# Minibinder variants against the quinol monooxygenase YgiN

The target is the quinol monooxygenase YgiN from Frondihabitans.

Target sequence: MTMTVLLEMTLNTDVAGATEVIREVLTQTRDREGNTGIDILIDDDDPSKIVIVESWATVEARTAYAEWRQTPEGANRLGSIMAAPPVFRTFTEGIEL

Starting binder: GEMERISEEEAEEILERLRDEIRFEVESGGLRIVIAYDPEEKLWYYLTIEEGKAWLYPAETEEEARNFVNAA

Here is the predicted structure of the unmutated complex.
Amino acid sequence: MTMTVLLEMTLNTDVAGATEVIREVLTQTRDREGNTGIDILIDDDDPSKIVIVESWATVEARTAYAEWRQTPEGANRLGSIMAAPPVFRTFTEGIEL
Amino acid sequence: GEMERISEEEAEEILERLRDEIRFEVESGGLRIVIAYDPEEKLWYYLTIEEGKAWLYPAETEEEARNFVNAA
């Protein structure tokens, strides 16, 4: 079963270099087994508002990725560039056209 | 809450005070990430420590604090 994840985050505008952190971290995500795409989207009205769209071939692949992020090898700086907790939404079902 | 920059020394004082309440901790490449519960304030702290800087977010729920770690 495929999975889509939307991650909504607000950047801490007092931190320089946020784009470089995003690029580094999400490149690791894109390279994980089972990832089928990453889009990093900037809100037209507020450039501190970022939506990351993750596409995964299976729920299991995303679960393994999440577990890896909780290990020393998966540790990353994305949390330190945020102003507030990010919000996740997950989708395994959809309406086909 | 708000993400707040604090000193490395302040971060270590917080972690010593909450040492029995640490719920998540990882360290790699000079970055330390901690989630701890403050039972007096009833807040979940998300804390990052690097050389020369630390960040603290006092979250209202465990889920909010953990979302920082799961954000990638």

All structures and changes in binding described here are computed predictions, not measurements.

## 1. Ile33Leu/Phe68Tyr

Binder Ile33 grazed target Ala75 and Asn76, while Phe68, in the second helix, lay against target Gly79, Met82, Ala84, Pro85 and Pro86. Predicted binding was far weaker, and the candidate could not be placed reliably. A hydroxyl may be unwelcome on that nonpolar patch, but the two replacements cannot be separated.

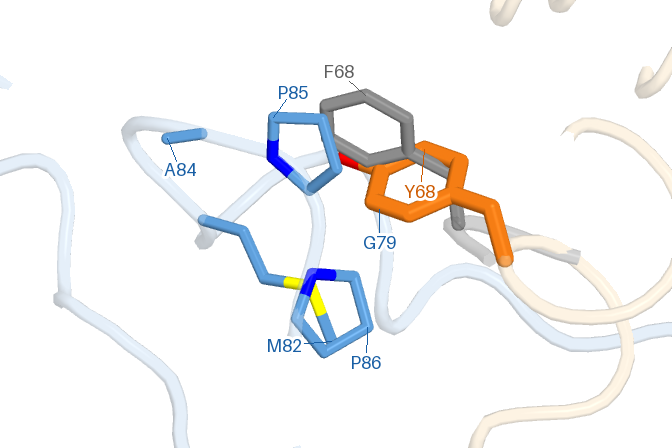
Phe68Tyr beside target Gly79, Met82 and Ala84 to Pro86, with the old side chain gray, the new one orange and target residues blue. The close-ups each come from a single predicted structure, whose polar contacts are dashed; the description keeps to bonds found in a majority of the models.

## 2. Glu27Asp

Glu27, on the binder's second strand, only brushed target Pro72. Shortening it was expected to hurt badly, and no trustworthy pose emerged. So marginal a contact does not explain this, though aspartate's poor fit to strands might.

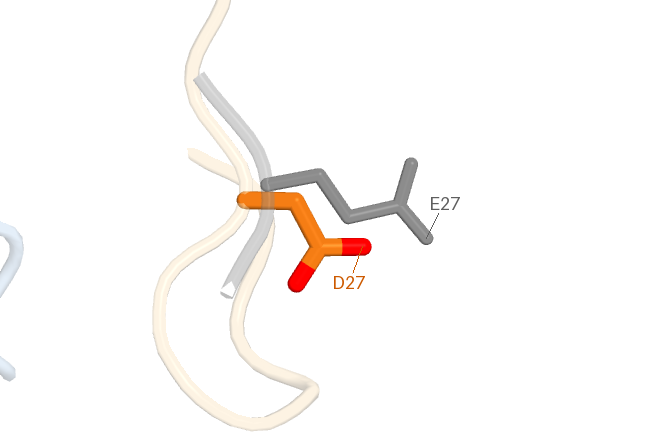
Glu27Asp laid onto the earlier design's pose, with no target residue close enough to draw.

## 3. Asn70Ile

Near the end of the binder's second helix, Asn70 hydrogen-bonded to target Gln70 and touched Phe88. Predicted binding was stronger, and this candidate became the baseline. Isoleucine packed against both residues, and binder Val69 also reached target Gln70. Nonpolar packing seemed worth more here than the hydrogen bond.

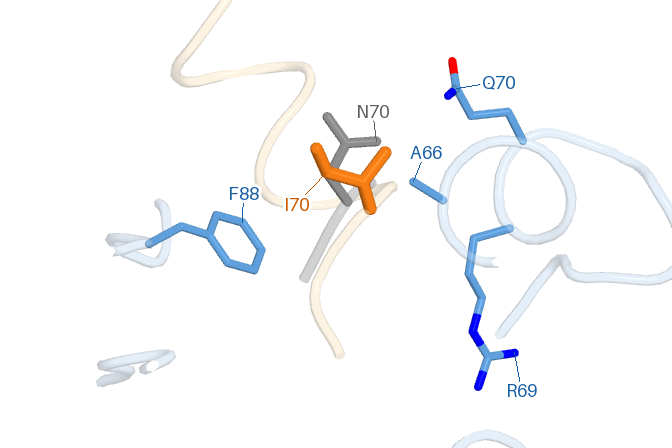
Asn70Ile with target Ala66, Arg69, Gln70 and Phe88.

## 4. Tyr57Trp/Glu64Gln

Tyr57, on the binder's fifth strand, rested on target Ala84 and Pro85, and helical Glu64 also met Pro85. The pair was expected to hurt considerably. Gln64 kept its contact, but Trp57 moved to target Ser80 and bonded to the Met82 backbone. The larger ring may not fit where tyrosine sat.

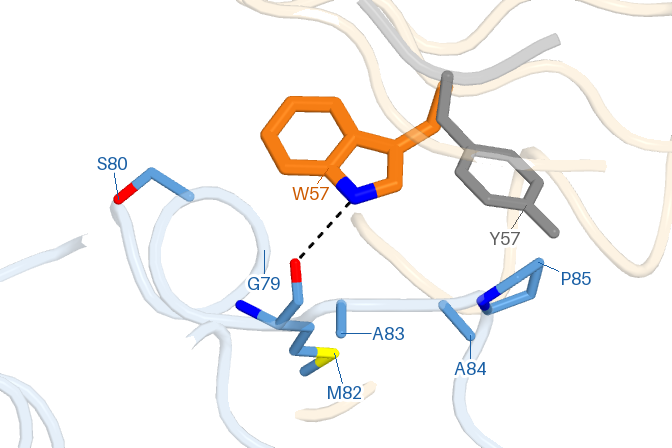
Tyr57Trp with target Gly79, Ser80 and Met82 to Pro85.

## 5. Glu50Asp/Asn67Glu

Glu50, on the binder's fourth strand, formed a salt bridge with target Arg77. Helical Asn67 bonded to the backbone of target Pro86 and packed against Pro86 and Phe88. Together the replacements were expected to help, and both entered the baseline. Asp50 kept the bridge, whereas Glu67 only skimmed the target. Binder Met3, Leu31 and Trp55 picked up target Gly79, Ala75 and Ser80 respectively, suggesting that the interface had settled differently.

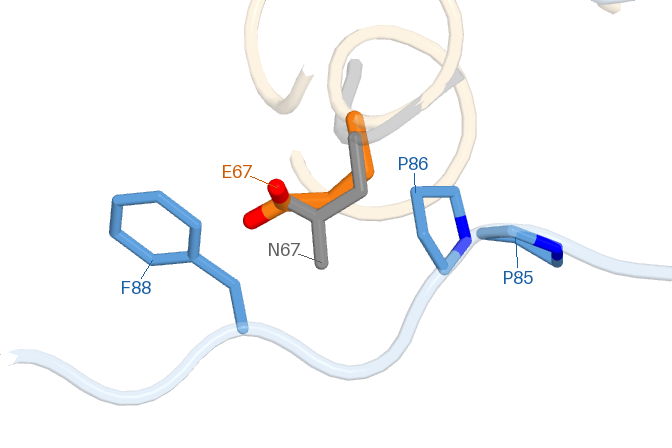
Asn67Glu with target Pro85, Pro86 and Phe88.

## 6. Met3Leu/Val69Leu

Binder Met3, in the N-terminal loop, touched target Gly79 and Ala83, with a backbone hydrogen bond to the latter. Val69 packed on target Gln70 and bonded through its backbone to Asn76. Predicted binding fell sharply. Leu3 no longer reached Gly79, and both Phe68 and Leu69 lost their backbone bonds to target Asn76, perhaps because the bulkier leucine nudged the helix.

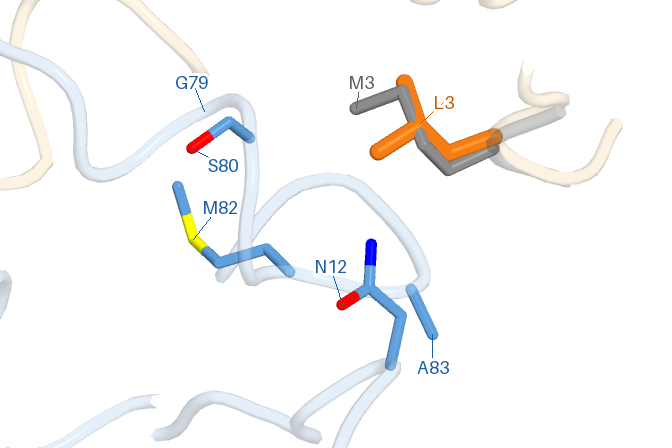
Met3Leu with target Asn12, Gly79, Ser80, Met82 and Ala83.

## 7. Ala72Gly

The binder's C-terminal Ala72 made a backbone hydrogen bond to target Tyr65. Removing its methyl group weakened predicted binding. Glycine kept that bond and added one to target Thr29, but its flexibility may have loosened the helix end, where Phe68 let go of target Asn76.

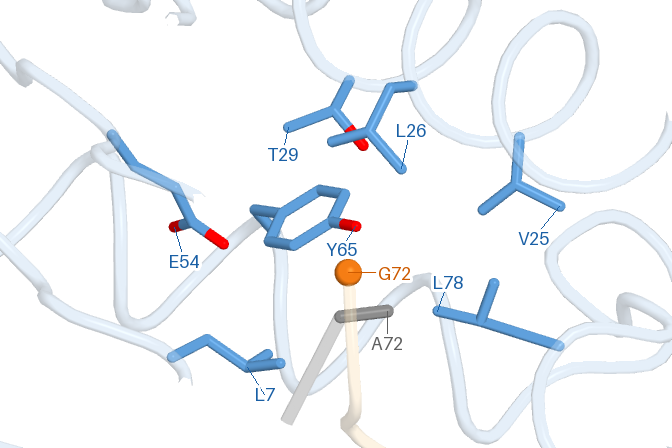
Ala72Gly among target residues including Leu26, Thr29, Tyr65 and Leu78.

## 8. Met3Tyr/Glu64Tyr

Binder Met3 lay on target Gly79 and Ala83, and Glu64 on Pro85. Two tyrosines were expected to hurt. Tyr3 spread over Gly79 and Met82 to Ala84 but lost the backbone bond to Ala83, while Tyr64 found no lasting partner. Binder Tyr46 and Tyr57 lost target Gly79 and Ala84, so the new ring may simply have displaced its neighbours.

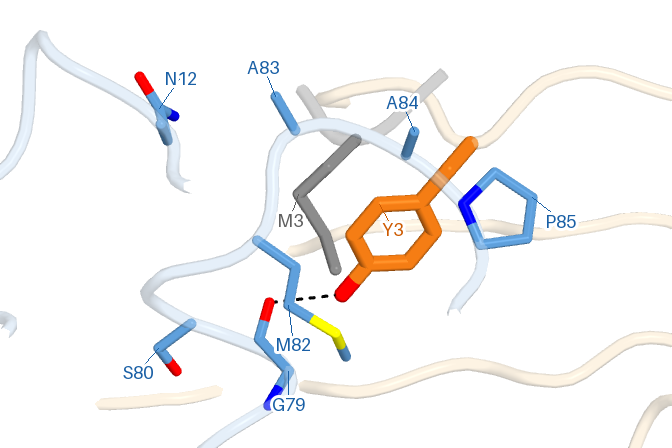
Met3Tyr with target Asn12, Gly79, Ser80 and Met82 to Pro85.

## 9. Tyr57Leu/Arg66Leu

Binder Tyr57 covered target Ala84 and Pro85, and helical Arg66 hydrogen-bonded to target Gln70. Predicted binding was much weaker. Leu57 reached only Pro85, and Leu66 could touch Gln70 but not bond to it through its side chain. Either loss could account for the result.

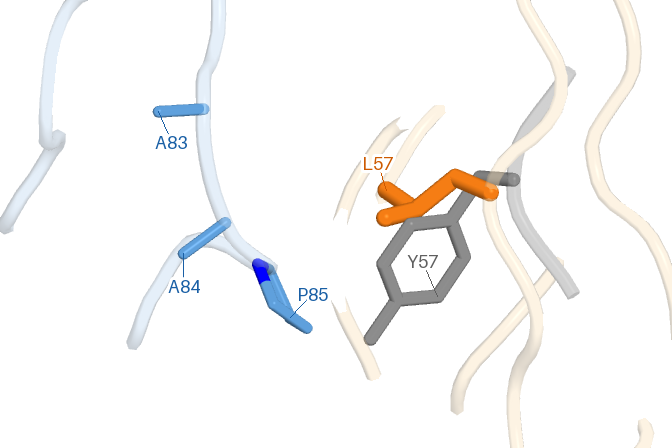
Tyr57Leu with target Ala83, Ala84 and Pro85.

## 10. Glu2Asp/Glu67Ala

Both binder glutamates were peripheral, Glu2 just reaching target Ala83 and Glu67 skimming Pro85, Pro86 and Phe88. Predicted binding came out weaker. Asp2 stayed marginal and Ala67 packed on Pro86, but binder Arg66 and Phe68 lost their bonds to target Gln70 and Asn76, hinting at an indirect effect on the helix.

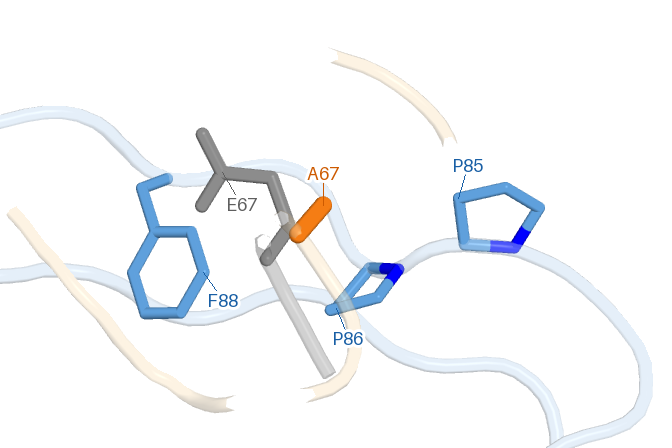
Glu67Ala with target Pro85, Pro86 and Phe88.

## 11. Trp55Gly/Glu64Tyr

Trp55, on the binder's fifth strand, leaned on target Ser80, and Glu64 on Pro85. This candidate was expected to hurt greatly. Gly55 made no lasting contact and Tyr64 hardly met Pro85. Swapping a large ring for glycine probably cost both packing and strand stability, although the tyrosine may have contributed.

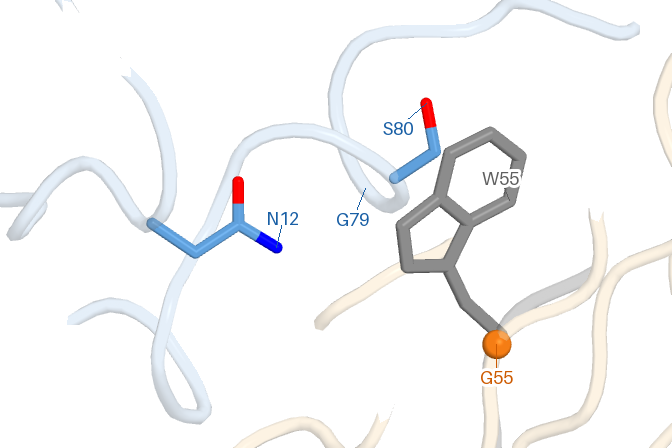
Trp55Gly with target Asn12, Gly79 and Ser80.

## 12. Glu67Ala

Here binder Glu67, lightly touching target Pro85, Pro86 and Phe88, was replaced alone. Predicted binding was again weaker, so Glu2Asp was not needed to explain candidate 10. Alanine packed on Pro86, while binder Met3 lost its backbone bond to target Ala83. Glutamate's own contacts do not explain its advantage.

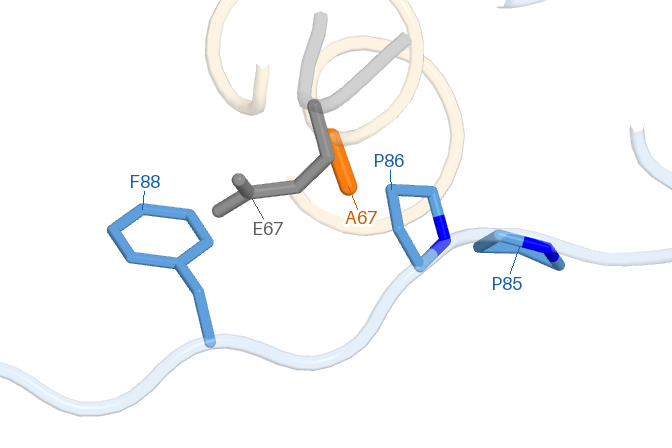
The single replacement Glu67Ala with target Pro85, Pro86 and Phe88.

## 13. Glu2Leu/Glu64Arg

Binder Glu2 sat just within reach of target Ala83, and Glu64 against Pro85. Predicted binding was essentially unchanged, and the baseline stood. Leu2 and Arg64 made the same contacts as before. Charge seemed unimportant at either site, with arginine's aliphatic stem presumably serving as well as glutamate's.

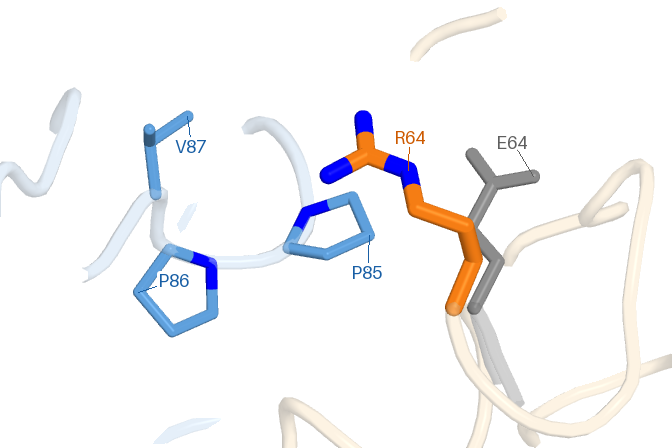
Glu64Arg with target Pro85, Pro86 and Val87.

## 14. Tyr57Val/Glu67Ser

Binder Tyr57 packed on target Ala84 and Pro85, next to the stretch that Glu67 skimmed. A large drop in predicted binding followed. Ser67 touched Pro86, but Val57 lost the target altogether, probably being too short. Larger and smaller residues had now both fared poorly at 57, though always alongside another replacement.

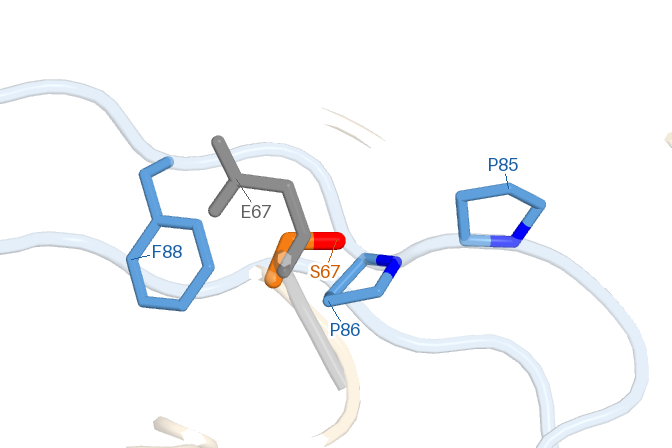
Glu67Ser with target Pro85, Pro86 and Phe88.

## 15. Asp50Asn

Binder Asp50 held the salt bridge to target Arg77. The neutral amide was expected to hurt. Asn50 still touched Arg77 and gained a hydrogen bond to target Ser80, but the bridge was gone. Since the two side chains are nearly the same size, charge was the likely difference.

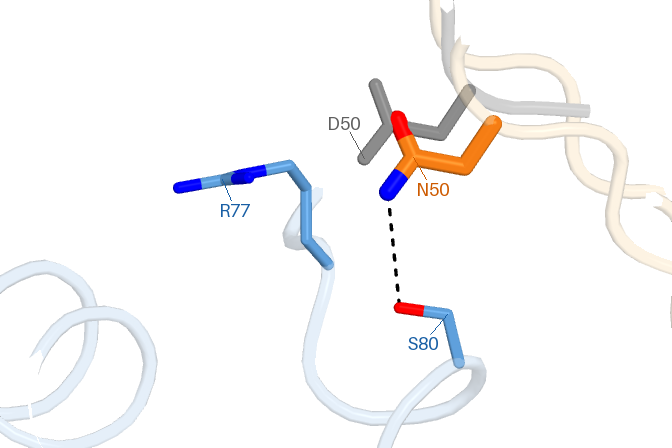
Asp50Asn with target Arg77 and Ser80.

## 16. Leu31Ser

Leu31, on the binder's third strand, packed against target Ala75 and Arg77. With serine, predicted binding was far weaker. Ser31 hydrogen-bonded to Arg77, but the pose shifted and binder Phe24 left target Gln70. Leucine's nonpolar bulk probably helped hold the sheet in position.

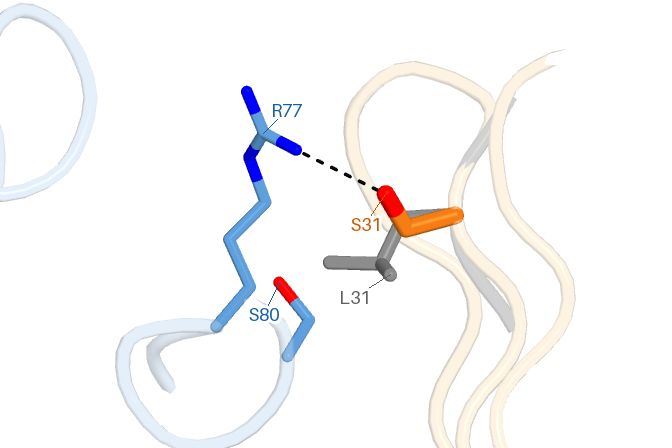
Leu31Ser with target Arg77 and Ser80, the old binder laid onto the new pose.

## 17. Ser28Phe/Trp55Gln

Ser28, on the binder's second strand, touched target Pro72, while Trp55 rested on Ser80. The combination was expected to hurt severely. Phe28 went to target Ala75 and Asn76, and Gln55 bonded to Asn12 and the Ser80 backbone. Binder Phe24 and Val26 lost target Gln70 and Thr71, so the phenylalanine may have displaced its strand, though losing the tryptophan could matter as much.

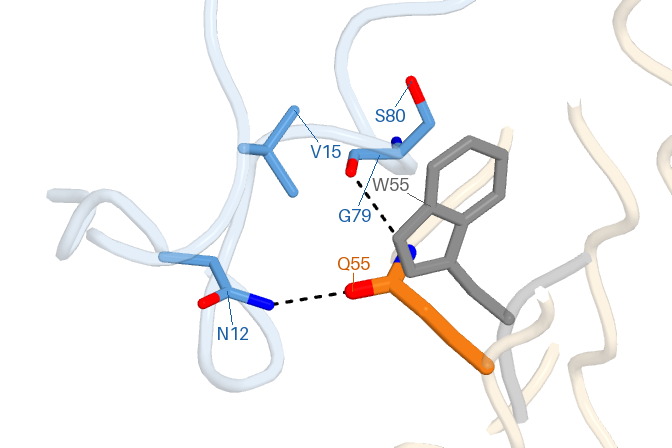
Trp55Gln with target Asn12, Val15, Gly79 and Ser80.

## 18. Asp50Glu

This replacement returned binder Asp50, the partner of target Arg77, to its starting identity. Predicted binding was much weaker. Glu50 kept the salt bridge, yet binder Met3 lost target Gly79, and Phe68 and Val69 lost their backbone bonds to Asn76. The shorter acid apparently allowed a better seating, which suggests that it contributed to the gain in candidate 5.

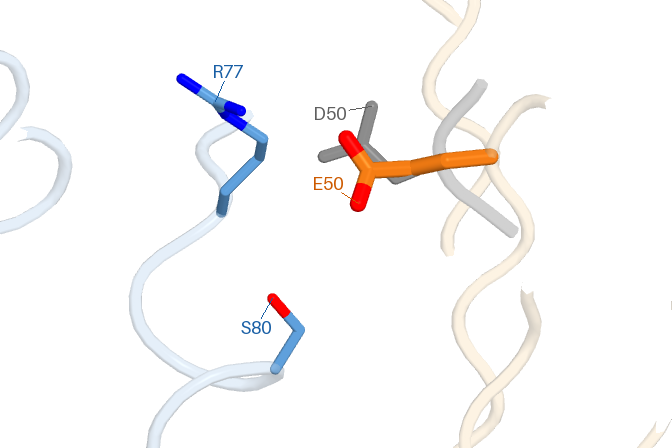
Asp50Glu with target Arg77 and Ser80.

## The best design and what the target wants

Candidate 5 was the best overall, carrying Glu50Asp/Asn67Glu/Asn70Ile. Its interface was modelled with confidence, and its predicted binding was far stronger than that of the starting design.

Final binder: GEMERISEEEAEEILERLRDEIRFEVESGGLRIVIAYDPEEKLWYYLTIDEGKAWLYPAETEEEAREFVIAA

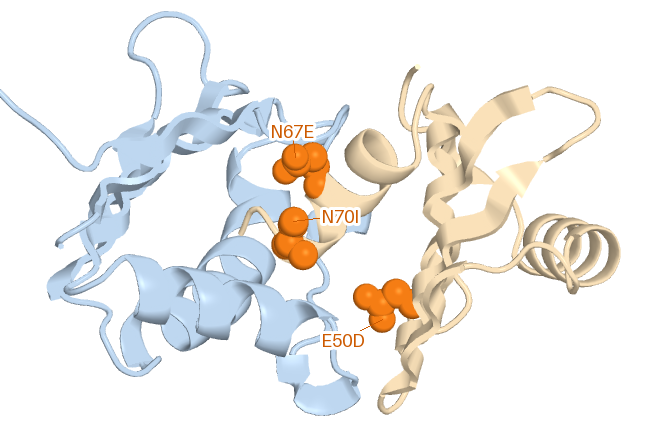
The whole final complex, with the target pale blue, the binder pale orange and side chains that differ from the start as orange spheres.

The predictions favored a short acid at binder position 50 facing target Arg77, nonpolar bulk at 31 against Ala75 and Arg77, and isoleucine over asparagine at 70 beside target Gln70. They also preferred glutamate to alanine at 67, and alanine to glycine at 72. Each of these rested on a single replacement.

Paired replacements suggested, less firmly, keeping Met3, Trp55, Tyr57 and Phe68 over the target's largely nonpolar stretch from Gly79 to Pro85, with Arg66 bonding to target Gln70 and a small residue at 28 beside Pro72. Binder positions 2 and 64 appeared tolerant of a change in charge.

The predictions argued against trading packing for an extra hydrogen bond, enlarging residues that already fitted, and shortening Glu27. Weaker candidates often lost the contact between binder Met3 and target Gly79, or the backbone bond from Phe68 to target Asn76, so both seem worth preserving.